# Fitting a nanobody to the helices of RBAM_010030

The surface this nanobody covered was mostly helical, a stretch of glutamines and charged side chains interspersed with leucine, valine and methionine. It belonged to the UPF0342 protein RBAM_010030 from Bacillus velezensis. All structures and binding effects described here were computed, and none were measured.

Target: MAVHFYDAAYDLEKALRNSDEYSRLRGLYDQVNADESAKRMFDNFRNVQLQLQQKQMSGEEITQEEVEQAQKTVALVQQHELISQLMEAEQRMSMLIGELNKIIMKPLEELYGSQQ

Starting nanobody: EVQLVESGGGVVQPGGSLRLSCAASGFLFFLYTLYWYRQAAGIERELIAYINVTGKTTYVDSVKGRFTISRDNSENTMYLQMNSLRAEDTGLYYCARGQYVRFTLESFAISNLHWGQGTLVTVSS

Structure prediction before any mutation:
């Protein structure tokens, strides 16, 4: 009977795997990665975003050329319906995970959250 | 320095309209998903709408069909057009930005957003 919360955690994992949010995300992910052109476009967009975010967080200068390149990649993915749907599904999954984390943290939030 | 400044709040009668603005600076606006939240007195902030980098929008059911979120990347500004306002729409309206530009494994752990200071909307008869 000790350590039942690990059983609950695995039940949560199963629920997540069976969720509409995960099913949609996995289906769109597979479709994008099966399309070589879409995969290259999405991977390039992802890499440009991450590179620029890292520079911005570290205070490094972002050149006008880098901004223009990023703007072009955004414009390309904006017009790509499958990639746009994947990004929407990613966002919905991120929101779901955030809500689950809020539930898990609630006992600690109740204990420390009001800190008088 | 990341800044988000809301404006356009005010007092309006039920059935009225308001247009909120969120002026952003200190980051590459066009790379981020942007959010509108609201907070009524005594209640936690609630998400009402967001718009991602491709311009796709999502609304909670209580505002769908009445509110329209949009963004103007050339002006670094997000908008919320609020129509058919009701008393229950009264509250502080916040714009927010995600911590990461896009979905990554690191973003799964994120509940933290960068927030504006809020603009008050009062719907009263």
């Amino acid at each position: 009977m000790a350590v039942h919360f690990y059983d609950a955690a695995y039940d949560l994992e199963k629920a997540l795997r069976n969720s509409d949010e995960y099913s949609r995300l996995r289906g769109l992910y597979d479709q994008v990665n099966a399309d070589e052109s879409a995969k290259r476009m999405f991977d390039n967009f992802r890499n440009v975003q991450l590179q620029l975010q890292q520079k911005q967080m570290s205070g490094e200068e972002i050149t006008q050329e880098e901004v223009e390149q990023a703007q072009k990649t955004v414009a390309l993915v904006q017009q790509h319906e499958l990639i746009s749907q994947l990004m929407e599904a990613e966002q919905r999954m991120s929101m779901l995970i955030g809500e689950l984390n809020k539930i898990i943290m609630k006992p600690l939030e109740e204990l420390y959250g009001s800190q008088q | 320095e990341v800044q988000l400044v809301e404006s356009g709040g005010g007092v309006v009668q039920p059935g009225g309209s308001l247009r909120l603005s969120c002026a952003a600076s200190g980051f590459l606006f066009f790379l981020y998903t942007l959010y509108w939240y609201r907070q009524a007195a005594g209640i936690e902030r609630e998400l009402i709408a967001y718009i991602n980098v491709t311009g796709k929008t999502t609304y909670v059911d209580s505002v769908k069909g009445r509110f329209t979120i949009s963004r103007d990347n050339s002006e670094n500004t997000m908008y919320l057009q609020m129509n058919s306002l009701r008393a229950e729409d009264t509250g502080l309206y916040y714009c927010a930005r995600g911590q990461y530009v896009r979905f990554t494994l690191e973003s799964f752990a994120i509940s933290n957003l960068h927030w504006g200071q809020g603009t008050l909307v009062t719907v009263s008869s």

Numbering runs sequentially along each chain, without an antibody scheme. Each variant was built on the best design so far and compared with it.

## CDR2 and CDR3 against the helices

The first variant was T54V+K56S+Y100H. T54 lay against target V77, Q78 and M87, K56 formed a salt bridge with target E81, and Y100 grazed target Q53. Predicted binding was essentially unchanged, and the starting design stayed. Valine kept threonine's neighbors and H100 hydrogen-bonded to target Q53, perhaps offsetting the lost salt bridge.

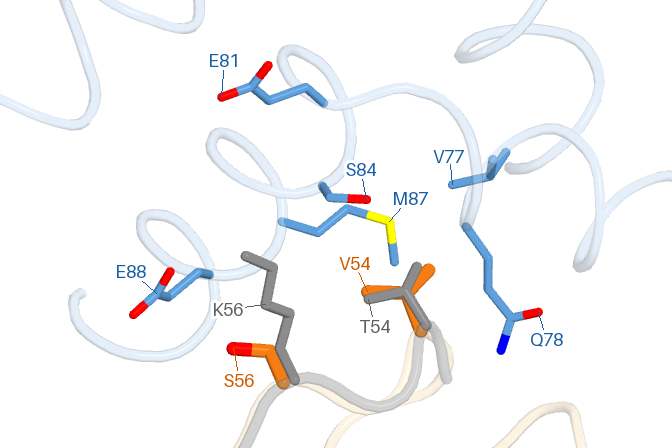
T54V and K56S near target V77, Q78, E81 and M87, with old side chains gray, new ones orange and target residues blue. In every panel, a dashed line is a polar contact in that particular model; some don't hold up in repeat predictions, and the text doesn't count them.

In K56N+V101F+T104D, the same lysine changed along with V101, whose backbone hydrogen-bonded to target Q49 and Q53, and T104, which had no stable partner. The combination was predicted to impair binding and was dropped. The pose shifted, and F101 reached more residues but lost both backbone bonds, suggesting that the ring was too bulky.

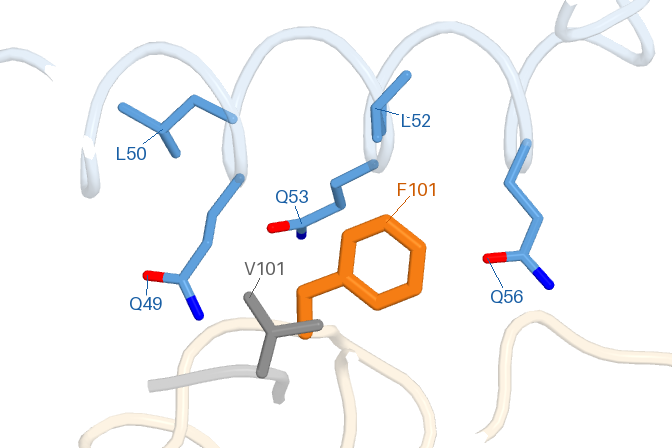
V101F beside target Q49, L52, Q53 and Q56.

Q99T replaced a residue that only brushed target Q53. It made no appreciable predicted difference and was not kept, although T99 gained a backbone hydrogen bond to that glutamine.

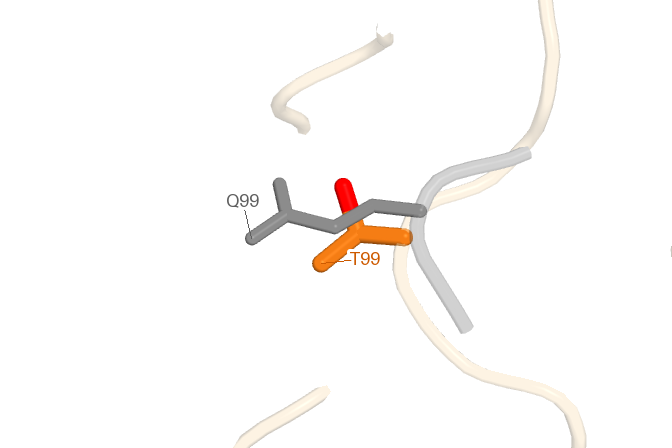
Q99T, with no target residue close enough to draw.

## CDR2 beside target E88 and R92

T58Y+Y100H+S111N altered three loosely engaged positions: T58 skimmed target E88 and R92, Y100 grazed target Q53, and S111 had no lasting contact. A slight predicted gain carried all three forward. Y58 rested against target R92, plausibly helping because aromatic rings pair well with arginine, though its effect was not isolated.

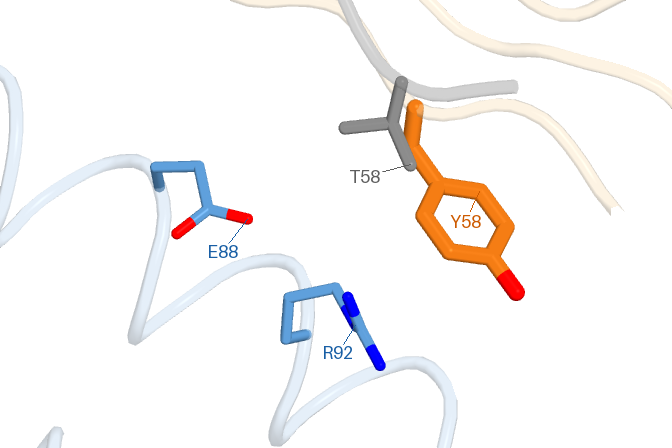
T58Y beside target E88 and R92.

K56S, now alone, shortened a lysine that in this design leaned on target E88. It was predicted to improve binding slightly and was kept. Serine hardly reached that glutamate, but binder V53 gained contacts with target F45 and V74, so the smaller residue may have let CDR2 settle.

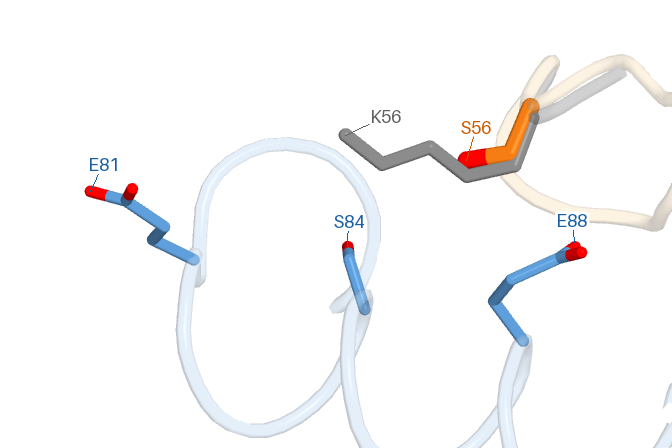
K56S near target E81, S84 and E88.

## CDR3 around target R46

Next came Y32T+R102D+A109L. R102 touched target L50 and the similarly charged R46, Y32 brushed target Q53 and Q56, and A109 had no regular partner. Predicted binding stayed level, and the variant was set aside. D102 kept both neighbors without the charge conflict, but any benefit may have been cancelled by contacts lost elsewhere.

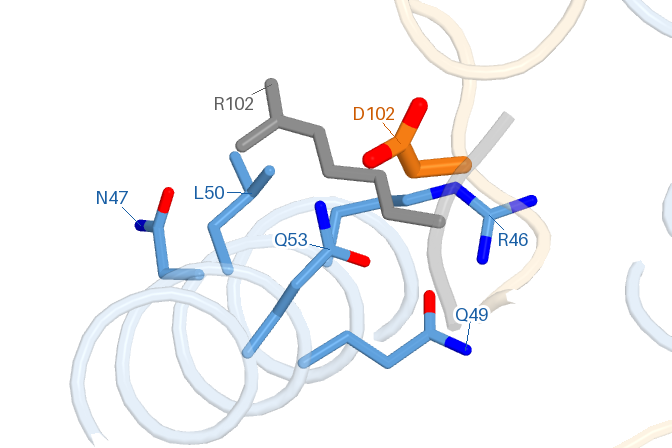
R102D near target R46, Q49 and L50.

Before L28S+F103Q+A109L, L28 touched target L52, F103 lay across target E90, Q91 and S94, and A109 was unengaged. The prediction was neutral, so none were retained. The new residues made backbone hydrogen bonds to target Q56, R46 and N101, respectively, possibly compensating for reduced packing.

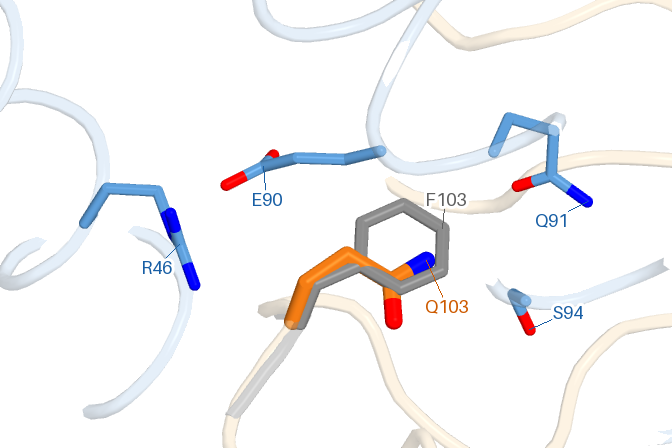
F103Q among target R46, E90, Q91 and S94.

G55R+V101I+R102A changed a glycine with no stable contact, the valine against target Q49 and Q53, and the arginine beside target R46. This variant was predicted to improve binding and became the best design so far. I101 preserved both backbone bonds while reaching target L52, A102 fitted against target Q49 and L50, and R55 merely grazed target Q78. Extra packing and relief from repulsion were likely contributors, but could not be separated.

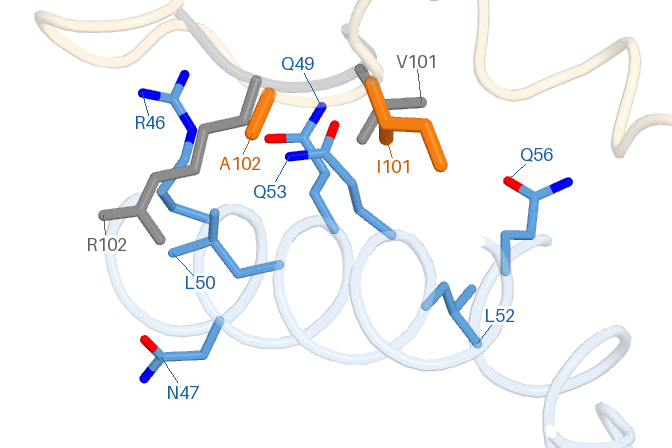
V101I and R102A near target R46, Q49, L50, L52 and Q53.

## CDR1 and CDR2 around target M87 and Q91

In N52R+H100N+A109L, the original N52 lightly touched target M87 and E88, H100 skimmed target Q53, and A109 now had a backbone bond to target N101. The result was a large predicted loss, and the variant was discarded. R52 made a salt bridge to target E88 and a hydrogen bond to Q91, yet binder T33 lost its hold on that glutamine and the N101 bond vanished. Arginine may have displaced more useful interactions.

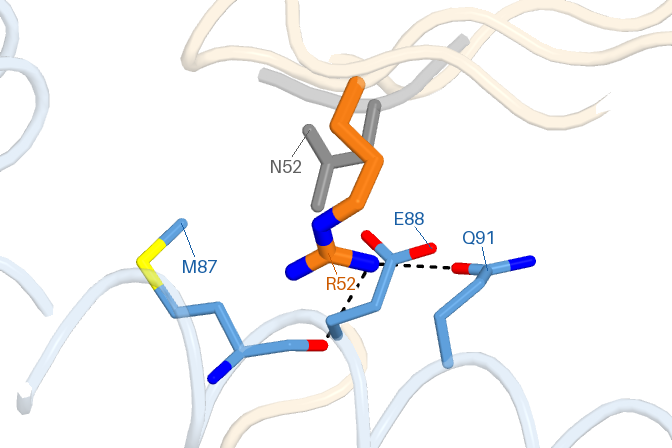
N52R beside target M87, E88 and Q91.

L28F+N52Y+T54S revisited that lightly engaged asparagine, together with L28, now on target I62 and V67, and T54, on target V77, Q78 and M87. It was predicted to impair binding severely and went no further. F28 kept leucine's partners, but S54 traded its three for target S84. Y52 met target M87 while binder T33 again lost target Q91, consistent with crowding by a large residue at 52.

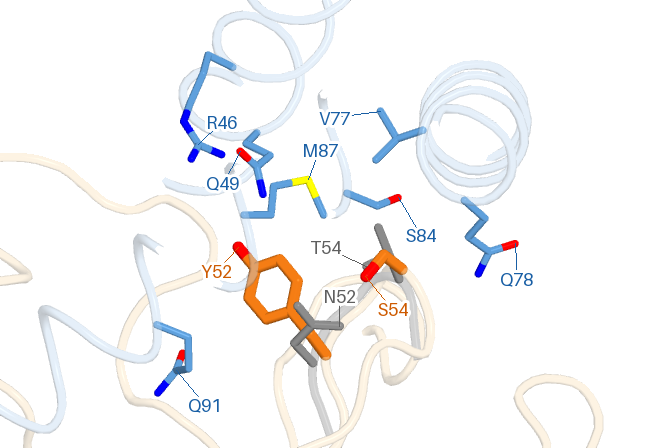
T54S and N52Y near target V77, Q78, S84, M87 and Q91.

For T33N+V53T+Y58D, the existing contacts were T33's hydrogen bond to target Q91, V53 against target V74 and M87, and Y58 against target R92. A large predicted loss ruled it out. Binder positions 33 and 35 both lost their bonds to target Q91, and polar T53 scarcely met its hydrophobic neighbors. D58 formed a salt bridge with target R92 but sat near the negative E88. Any of these changes could have hurt.

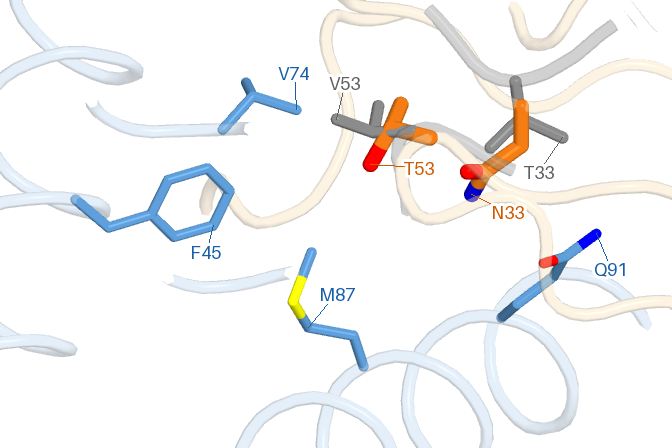
V53T and T33N near target F45, V74, M87 and Q91.

Y32S+S56Y+Y58W replaced residues that hydrogen-bonded to target Q56, touched target E88 and rested on target R92, respectively. With little predicted change, the best design so far stood. Y56 hydrogen-bonded to target E88 and R92, and W58 reached target M95, perhaps balancing the disengagement of S32.

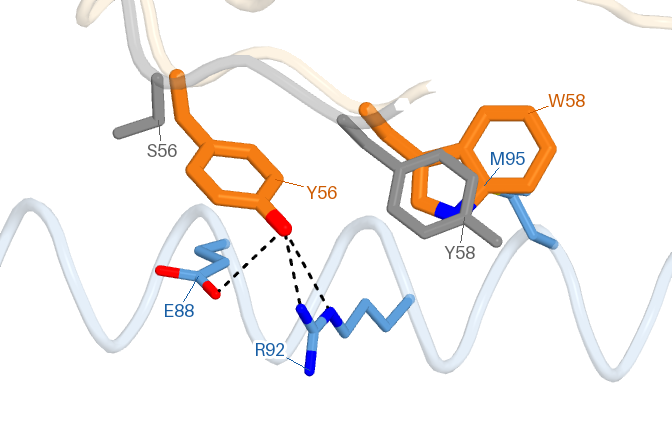
S56Y and Y58W beside target E88, R92 and M95.

## Along CDR3 and out to CDR1

E106Q removed a charge from a position with no steady target partner. Predicted binding hardly moved, and the mutation was left out. Glutamine found no partner either, which probably explained the indifference.

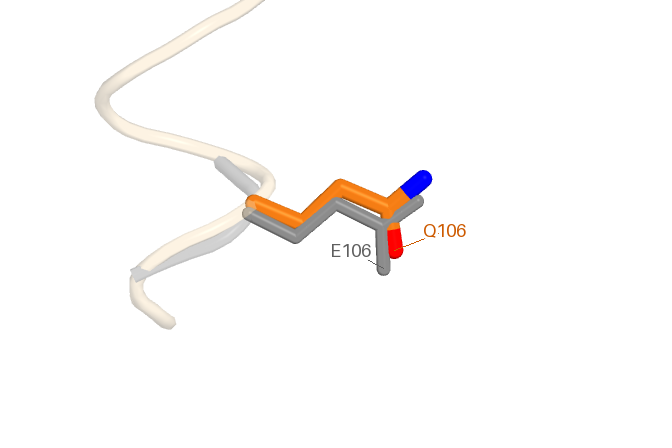
E106Q, with no target residue near enough to show.

F103G stripped away the ring lying on target E90, Q91 and S94, at a position whose backbone bonded to target R46. The predicted effect was negligible, and phenylalanine stayed. G103 made a backbone bond to target E90 instead, but the contacts did not explain why so much packing was dispensable.

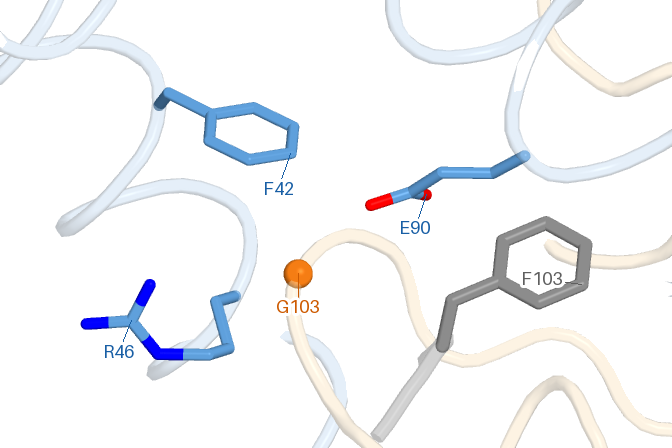
F103G near target F42, R46 and E90, with the old binder laid onto the new pose.

L28F+Y58V+A102E changed the leucine on target I62 and V67, the tyrosine on target R92, and the alanine on target Q49 and L50. It was predicted to impair binding greatly and was rejected. V58 still met target R92, but F28 shifted toward target L52 and Q56, and binder F30 lost target V67. E102 made only glancing contacts, suggesting a poorer fit than alanine, though the cause was not isolated.

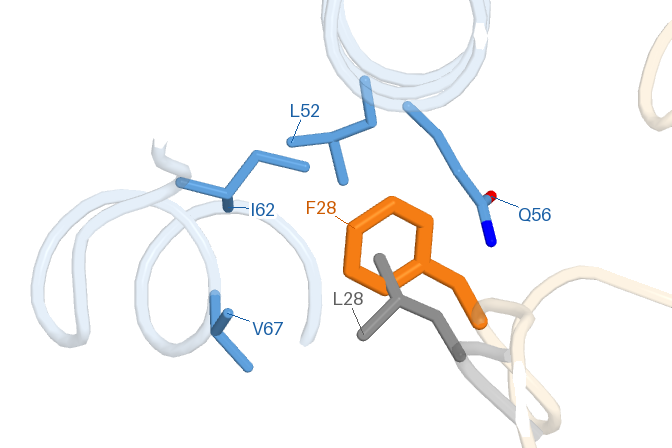
L28F beside target L52, Q56, I62 and V67.

## The whole interface

The best design overall carried G55R+K56S+T58Y+Y100H+V101I+R102A+S111N. It showed a large predicted gain over the start, with a confidently modelled interface.

Final nanobody: EVQLVESGGGVVQPGGSLRLSCAASGFLFFLYTLYWYRQAAGIERELIAYINVTRSTYYVDSVKGRFTISRDNSENTMYLQMNSLRAEDTGLYYCARGQHIAFTLESFAINNLHWGQGTLVTVSS

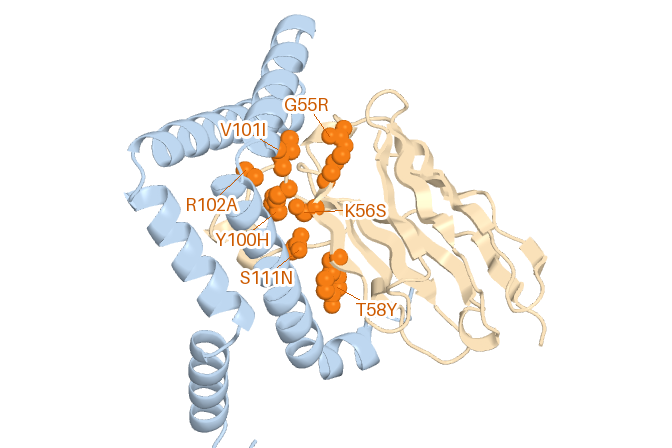
The final complex, with the target pale blue, the binder pale orange and side chains that differ from the start as orange spheres.

In CDR3, the predictions favored a branched aliphatic residue at 101, with backbone bonds to target Q49 and Q53 intact, beside a small neutral residue at 102. In CDR2, they favored serine at 56 and an aromatic at 58, although only the serine was tested alone. Binder positions 103 and 106 tolerated the substitutions tried.

The favored design also kept binder L28 and F30 on the hydrophobic patch around target V67, V53 and T54 against target M87, and the hydroxyl-bearing T33 and Y35 hydrogen-bonded to target Q91. The predictions disfavored combinations that put bulk at binder position 52, a ring at 28 or 101, or glutamate at 102, and three of the four large predicted losses broke T33's hydrogen bond to target Q91.